Engineer: What is the starting design, and how does it sit on the target?

The target, a DUF922 domain-containing protein from Acetobacteraceae: MDPEPRVLSPVPAATLRREAGGHDDGPFPHHLGLTVSRVEWRTDITARSRGTSRGPVCAVPAEVRLRLLHAEHTIRLAKEVPAGGCLAREVLAHERRHAELNRRTLRDAAAELRIALRAWANSVEMFAPDVATAAQLMQEDLSRALEPALARLRAAREEGHAAIDTAEEYRRLGRVCPTDQRRLRAALRVQ

The starting design, a 63-residue minibinder: MSDDEEQEATVSNGRRLTVKSATPLFDPDDLDLPPAHEIIEEPVESPSSGAEIEAVIRLPPPS

This is the structural model for those sequences.
């Protein structure tokens, strides 16, 4: 089952910007929160055939294994956000919306991938010079068969994260918790 | 009599999708919006430990 994200120890806001990929001369030298989702999938195909020790084979998948891992799912806040305060709660709540989207889209993708894997494994037959080549061709064919589900996962995440990170939401986060905002901005000036 | 040998081979493939979603410090006077997230997909060179979701499909031998 997909666990909840881990909330890691805070780091300086400038460090979060670098971790988010903002090395360039971007307009925002500081980031208040970062959610990272790293999903890995691995397929193992065991192809089986009957044939002579010479000549081509007709192979089918004897076993197909799909491992889908949420290899990393973490939230990190900026050190300059007052710990345990109003703003920390607001930023964490915002990051938890990203995390829930990551979990929901992964769950939906897992369901689609299981169906696609089953359908593929039940229908495929591969002609090849030998069984090792058949297994390699099967991996390429499986990759194409799984691609629609993976494309939907990528699209759902692109659209969903953009729908969370609106200009309106960013303006709200810049105005909530005025005492903590002043403390945050004072802390950033000494950095 | 046919030369009826059962042959097997196993091949593995792995891929990774990374999404980073960042919340910038927003200056109300700044009209530019930061990049909201980054999506990266890449091959996996070594397997990560731990499996959270696994599907295994075994097929019967051909009849």
């Amino acid at each position: 089952m997909d666990p909840e994200p881990r909330v890691l120890s805070p780091v300086p806001a400038a460090t979060l910007r670098r971790e988010a990929g903002g090395h360039d001369d971007g307009p925002f030298p500081h980031h208040l929160g970062l959610t990272v989702s790293r999903v890995e999938w691995r397929t193992d195909i065991t192809a089986r055939s009957r044939g002579t020790s010479r000549g081509p084979v007709c192979a089918v998948p004897a076993e197909v294994r799909l491992r889908l891992l949420h290899a990393e799912h973490t939230i990190r806040l900026a050190k300059e956000v007052p710990a345990g305060g109003c703003l920390a709660r607001e930023v964490l709540a915002h990051e938890r919306r990203h995390a829930e989207l990551n979990r929901r889209t992964l769950r939906d993708a897992a369901a689609e991938l299981r169906i696609a894997l089953r359908a593929w494994a039940n229908s495929v037959e591969m002609f090849a010079p030998d069984v090792a080549t058949a297994a390699q061709l099967m991996q390429e064919d499986l990759s194409r068969a799984l691609e629609p589900a993976l494309a939907r996962l990528r699209a759902a995440r692109e659209e969903g994260h953009a729908a969370i990170d609106t200009a309106e939401e960013y303006r709200r986060l810049g105005r909530v918790c005025p005492t903590d905002q002043r403390r945050l901005r004072a802390a950033l000036r000494v950095q | 009599m046919s030369d009826d040998e059962e042959q097997e081979a196993t091949v593995s493939n792995g891929r990774r999708l990374t999404v980073k979603s960042a919340t910038p410090l927003f200056d109300p006077d700044d009209l530019d919006l930061p990049p909201a997230h980054e999506i990266i997909e890449e091959p996996v060179e070594s397997p990560s430990s731990g499996a959270e979701i696994e599907a295994v499909i075994r097929l019967p031998p051909p009849s």

Analyst: It lies along the target in three strands. The first, binder residues 5 to 24, pairs backbone to backbone with target residues 32 to 51. The short second rests against the target helix bearing Arg154 and Glu158, and the third pairs with target residues 62 to 68. All structures and outcomes here are computed, and none comes from a binding measurement.

Engineer: What does Pro47→Ile do, in the binder loop before the third strand?

Analyst: It is predicted to strengthen binding. Proline only grazes target Arg42, whereas isoleucine settles against target Glu40, Trp41, Arg42 and Leu69. The branched hydrocarbon probably covers surface that the compact ring leaves exposed. This design becomes the incumbent, the best so far, on which further changes are made.

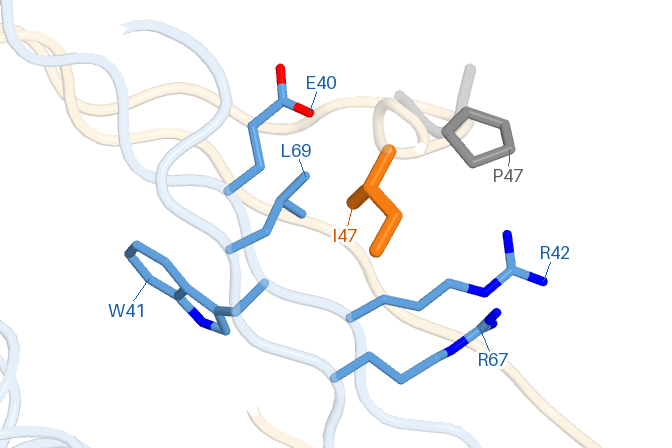
Pro47→Ile beside target Glu40, Trp41, Arg42 and Leu69, with the old side chain gray, the new one orange and target residues blue. These views use one predicted model apiece and draw its polar contacts as dashes; the discussion ignores those that don't recur across predictions.

Engineer: And Leu25→Met, just past the first strand?

Analyst: That is predicted to be tolerated, without displacing the incumbent. Methionine keeps the backbone pairing with target His30 and the contact with target Leu32. It also reaches target Leu184, Arg185 and Leu188, to no evident benefit.

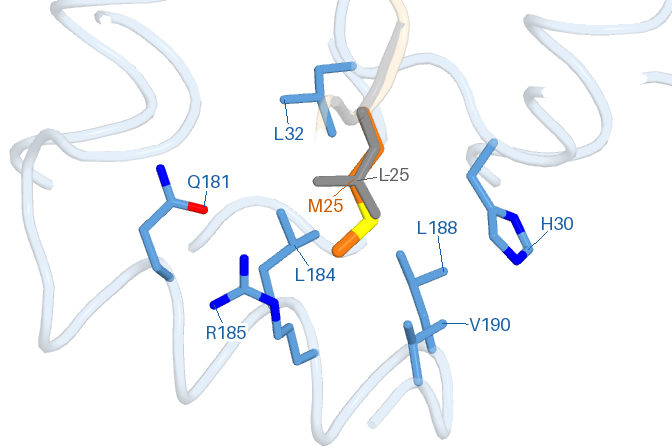
Leu25→Met among target His30, Leu32, Leu184, Arg185 and Leu188.

Engineer: What about Thr23→Ala, near the end of the first strand?

Analyst: The change is predicted to be damaging and is dropped. Threonine lies against target His94 and hydrogen-bonds to both it and target Glu95. Alanine preserves the strand pairing and a backbone bond to Glu95, but loses His94. The missing hydroxyl likely leaves these polar groups less well satisfied.

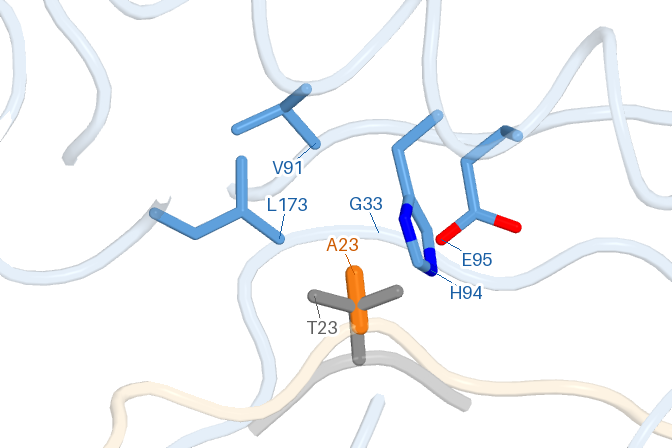
Thr23→Ala near target Gly33, His94 and Glu95.

Engineer: How does Glu41→Tyr fare in the second strand?

Analyst: It is predicted to leave binding about the same, so glutamate stays. The salt bridge to target Arg154 goes, but tyrosine lies against that arginine and still meets target Trp41. Aromatic contact may make up for the lost charge pair.

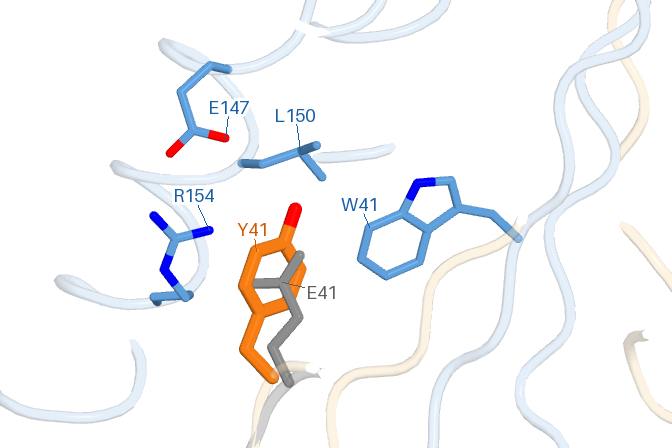
Glu41→Tyr beside target Trp41 and Arg154.

Engineer: And Glu6→Ser, early in the first strand?

Analyst: This is predicted to be tolerated, and the incumbent stands. Glutamate forms a salt bridge with target Arg48, while serine merely brushes target Ser49. The bridge seems dispensable, perhaps because binder Glu8 also pairs with that arginine.

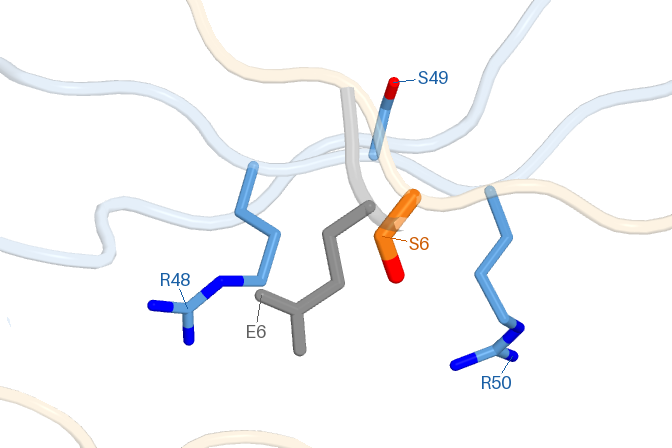
Glu6→Ser near target Arg48, Ser49 and Arg50.

Engineer: What happens with Asp4→Pro, Val11→Ala, Glu38→Asp and Glu54→Pro together?

Analyst: The set is predicted to weaken binding and is discarded. Binder positions 4 and 38 have little contact either way. Ala11 keeps its backbone bonds but loses valine's packing against target Gln139. Pro54 gives up target Arg65 and Arg67, including a salt bridge to the former, and proline generally suits strands poorly. Either loss could matter, but neither is isolated.

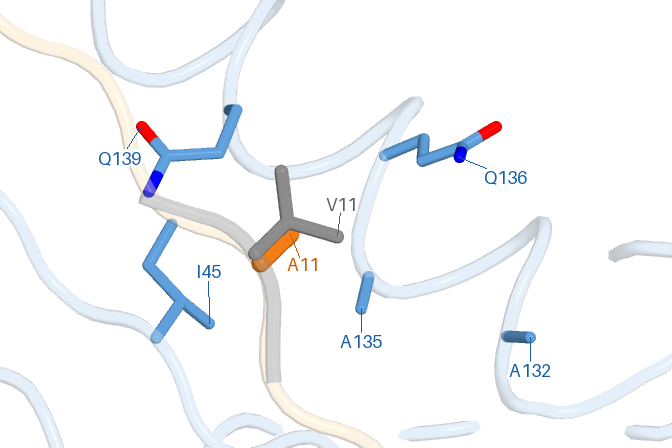
Val11→Ala beside target Ile45, Ala135, Gln136 and Gln139.

Engineer: What of Gly14→Ala, Val56→Ala and Ile57→Pro?

Analyst: Together they are predicted to be damaging, so none is kept. Binder Ala14 gains contact with target Arg42, but Ala56 lets go of target Glu63 and Arg65. Pro57 loses isoleucine's backbone pairing with target Val64 and its hold on target Leu117, Arg118 and Ala121. Proline has no amide hydrogen to donate, so disruption of the third strand is a plausible cause.

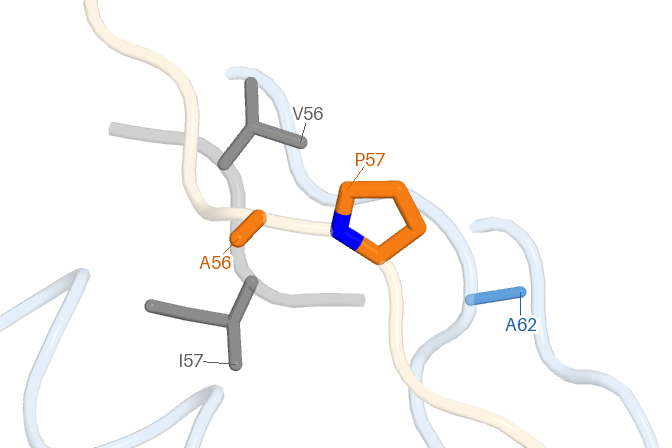
Ile57→Pro and Val56→Ala near target Ala62, with the old binder laid onto the new pose.

Engineer: How about Val11→Met, Asn13→Gln, Arg15→Gly and Ile53→Tyr?

Analyst: This combination is predicted to be advantageous and becomes the incumbent. Binder Met11 keeps valine's partners, Gln13 reaches target Gln139, and Gly15 stays paired with target Trp41 while giving up side-chain contact. In the third strand, Tyr53 retains target Leu68 and Ala110 and adds target Asp2, Leu106 and Arg107. The longer side chains may fill space against the target's helices, though no single change can take the credit.

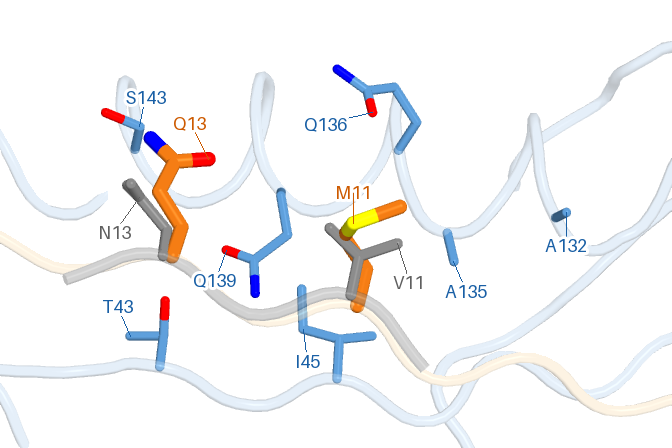
Val11→Met and Asn13→Gln with target Thr43, Ile45, Ala135, Gln136 and Gln139.

Engineer: And Leu17→Trp, Ser46→Tyr and Leu59→Glu?

Analyst: They are predicted to weaken binding and are set aside. Binder Trp17 gains target Val39 and Arg157 but loses target Trp41, and binder Glu41 loses packing against target Trp41 and Arg154, which may reflect crowding. Tyr46 finds no lasting partner. Glu59 trades leucine's contacts with target Ala121 and Asn122 for a salt bridge to target Arg48, possibly a poor exchange.

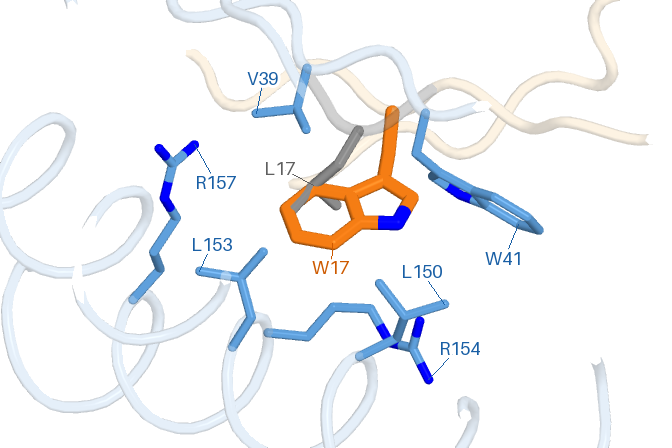
Leu17→Trp among target Val39, Trp41, Leu153, Arg154 and Arg157.

Engineer: What do Glu8→Leu, Leu25→Tyr and Ala55→Ser do?

Analyst: The trio is predicted to be tolerated, with the incumbent unchanged. Binder Leu8 still touches target Thr46 and Arg48, without the salt bridge. Tyr25 extends to target Leu184, Arg185 and Leu188, hydrogen-bonding to the arginine, and Ser55 keeps alanine's contacts. Gains and losses may cancel, or all may be small.

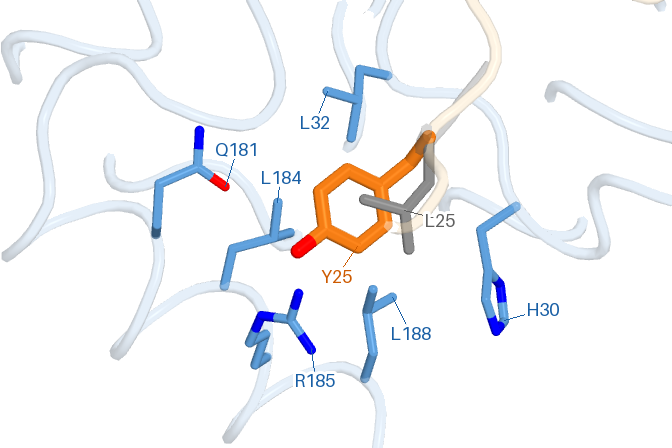
Leu25→Tyr among target His30, Leu32, Leu184, Arg185 and Leu188.

Engineer: What about Ile57→Val, Arg58→Ile and Ser63→Phe?

Analyst: Their effect is predicted to be neutral, and they are not adopted. Binder Val57 loses target Leu117 but, unlike proline, keeps the pairing with target Val64. Ile58 forfeits a salt bridge with target Glu63 while removing a positive charge near target Arg65, which may compensate. The terminal Phe63 only skims target Arg50.

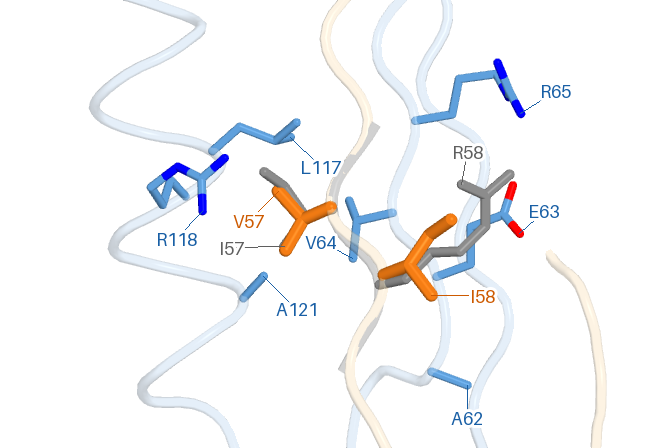
Ile57→Val and Arg58→Ile with target Glu63, Val64, Arg65, Leu117, Arg118 and Ala121.

Engineer: And Gly15→Val alone, midway along the first strand?

Analyst: It is predicted to be damaging, so glycine remains. Valine adds side-chain contact with target Trp41, but binder Glu41 loses its own contact there, and binder Gln13 loses target Gln139 and a backbone bond to target Thr43. The earlier arginine also touched Trp41, so the trouble may be branching close to the backbone, which could unsettle neighbors.

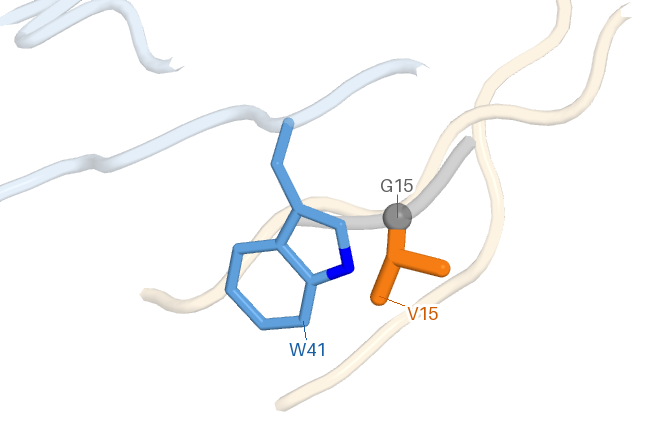
Gly15→Val beside target Trp41.

Engineer: How does Leu25→Thr compare?

Analyst: This change is predicted to be tolerated, and leucine stays. Threonine holds target His30 and Leu32 and adds a hydrogen bond to the His30 backbone. Leucine, methionine, tyrosine and threonine all share the backbone pairing here, which may matter more than side-chain size.

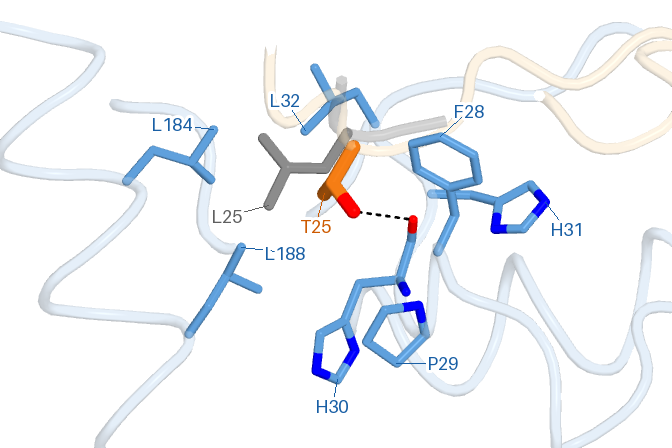
Leu25→Thr beside target His30 and Leu32.

Engineer: What comes of Ala9→Met, Lys20→Arg and Glu52→Asp?

Analyst: The design is predicted to strengthen binding and takes over as incumbent. Binder Met9 keeps target Val131 and trades target Ala132 for Ala47 and Ala135, while binder Met11 gains target Ile45 and Met138. Arg20 keeps lysine's bond to the backbone of target Glu19. Asp52 preserves its hydrogen bonds but loses target Pro3 and sits near the like-charged target Asp2. Better nonpolar packing around the methionines is a plausible explanation, though the changes are not separated.

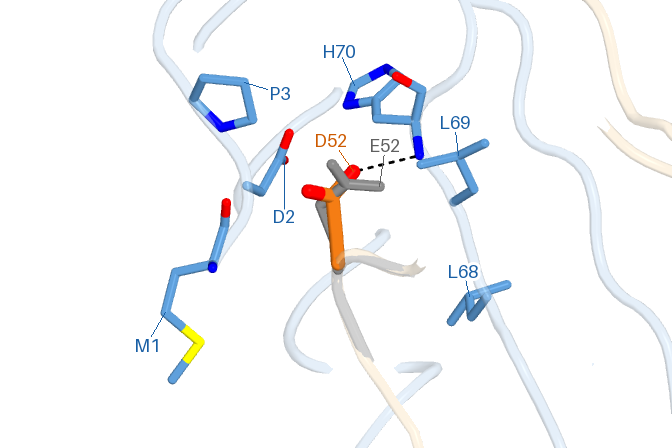
Glu52→Asp with target Met1, Asp2, Pro3, Leu68, Leu69 and His70.

Engineer: And Gln13→Thr, Thr18→Leu and Asp32→Trp?

Analyst: These are predicted to be damaging as a group and are left behind. Binder Leu18 gains target Arg38, and Trp32 gains target Gly26 and Pro27. Thr13 still touches target Gln139 but loses glutamine's hydrogen bond to that residue's backbone, along with a backbone bond to target Thr43. Its shorter reach may be responsible, though the other changes could contribute.

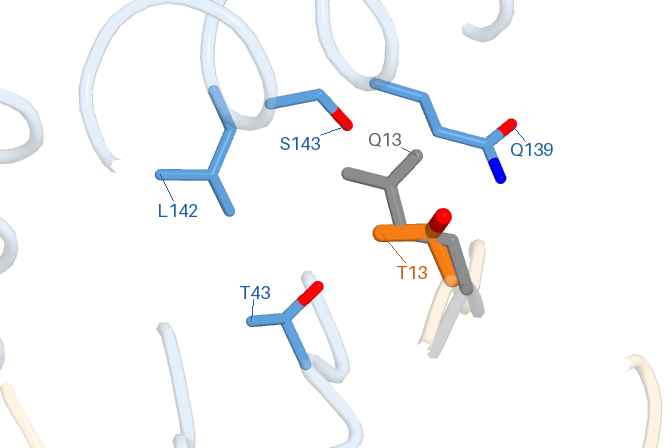
Gln13→Thr near target Thr43, Gln139 and Ser143.

Engineer: What about Phe26→Met, His37→Phe and Ala51→Lys?

Analyst: No clear change in binding is predicted, so the incumbent holds. Binder Met26 keeps target Tyr170 but loses target Arg171. Phe37 replaces histidine's hydrogen bond to target Glu158 with packing, still touching target His161 and Ala162. Lys51 meets target Arg67 as alanine does.

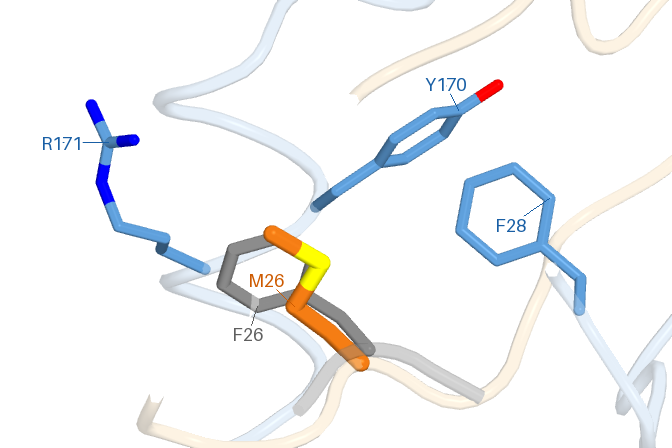
Phe26→Met near target Phe28, Tyr170 and Arg171.

Engineer: And Gly14→Ser, Ala36→Leu and His37→Phe?

Analyst: This set is predicted to be advantageous and becomes the incumbent. Binder Ser14, like glycine, has only glancing contact with target Trp41 and Arg42. Leu36 exchanges alanine's packing against target Tyr170 for a backbone hydrogen bond to it. Phe37 again lies on target Glu158, His161 and Ala162, and binder Glu8 regains its bridge to target Arg48. Since Phe37 also appears in a neutral design, the contacts do not settle which change helps.

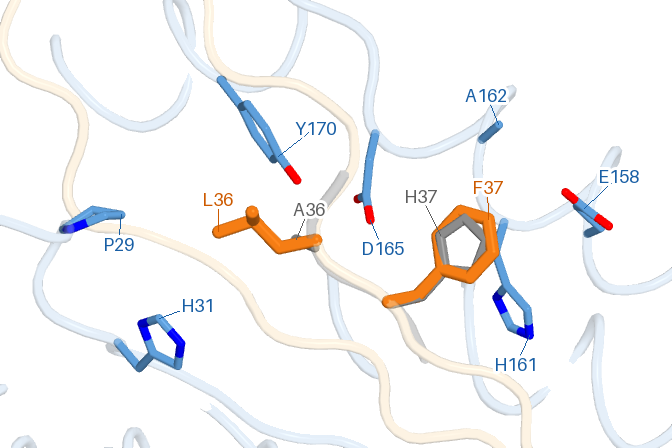
His37→Phe and Ala36→Leu with target Glu158, His161, Ala162 and Tyr170.

Engineer: Which design is best overall?

Analyst: That last one, which is predicted to bind far better than the start, with a confidently modelled interface. It carries Ala9→Met, Val11→Met, Asn13→Gln, Gly14→Ser, Arg15→Gly, Lys20→Arg, Ala36→Leu, His37→Phe, Pro47→Ile, Glu52→Asp and Ile53→Tyr.

Its sequence: MSDDEEQEMTMSQSGRLTVRSATPLFDPDDLDLPPLFEIIEEPVESISSGADYEAVIRLPPPS

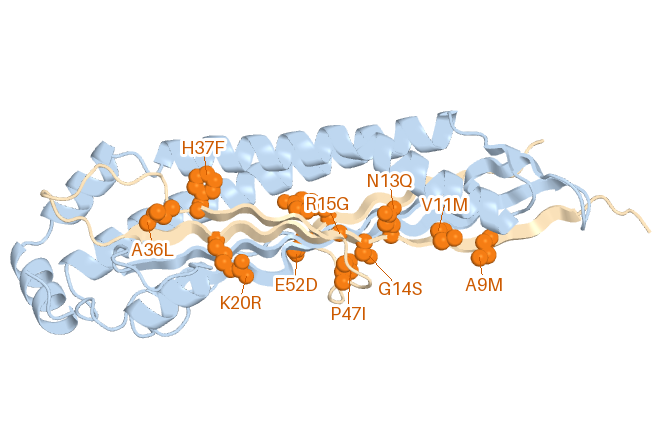
The whole final complex, with the target pale blue, the binder pale orange and side chains that differ from the start as orange spheres.

Engineer: So what does this target want from a binder?

Analyst: The predictions favor unbroken backbone pairing along both target strands, with side chains that reach the adjoining surface. The clearest preferences, from single changes, are binder Ile47 against target residues 40 to 42, the hydroxyl of binder Thr23 beside target His94 and Glu95, and glycine over valine at binder position 15.

With less certainty, because they come from grouped changes, the predictions favor methionines at binder positions 9 and 11 near target Ala135, a long polar side chain at 13 toward target Gln139, and tyrosine at 53 toward target Leu106 and Arg107. They also support keeping aliphatic residues at binder positions 17, 57 and 59. Binder position 25 accepts varied side chains, and the salt bridges from 6 and 41 each appear replaceable.

The predictions argue against proline in the third strand, trimming side chains that already meet the target, and adding bulk near target Trp41 that costs neighboring residues their contacts.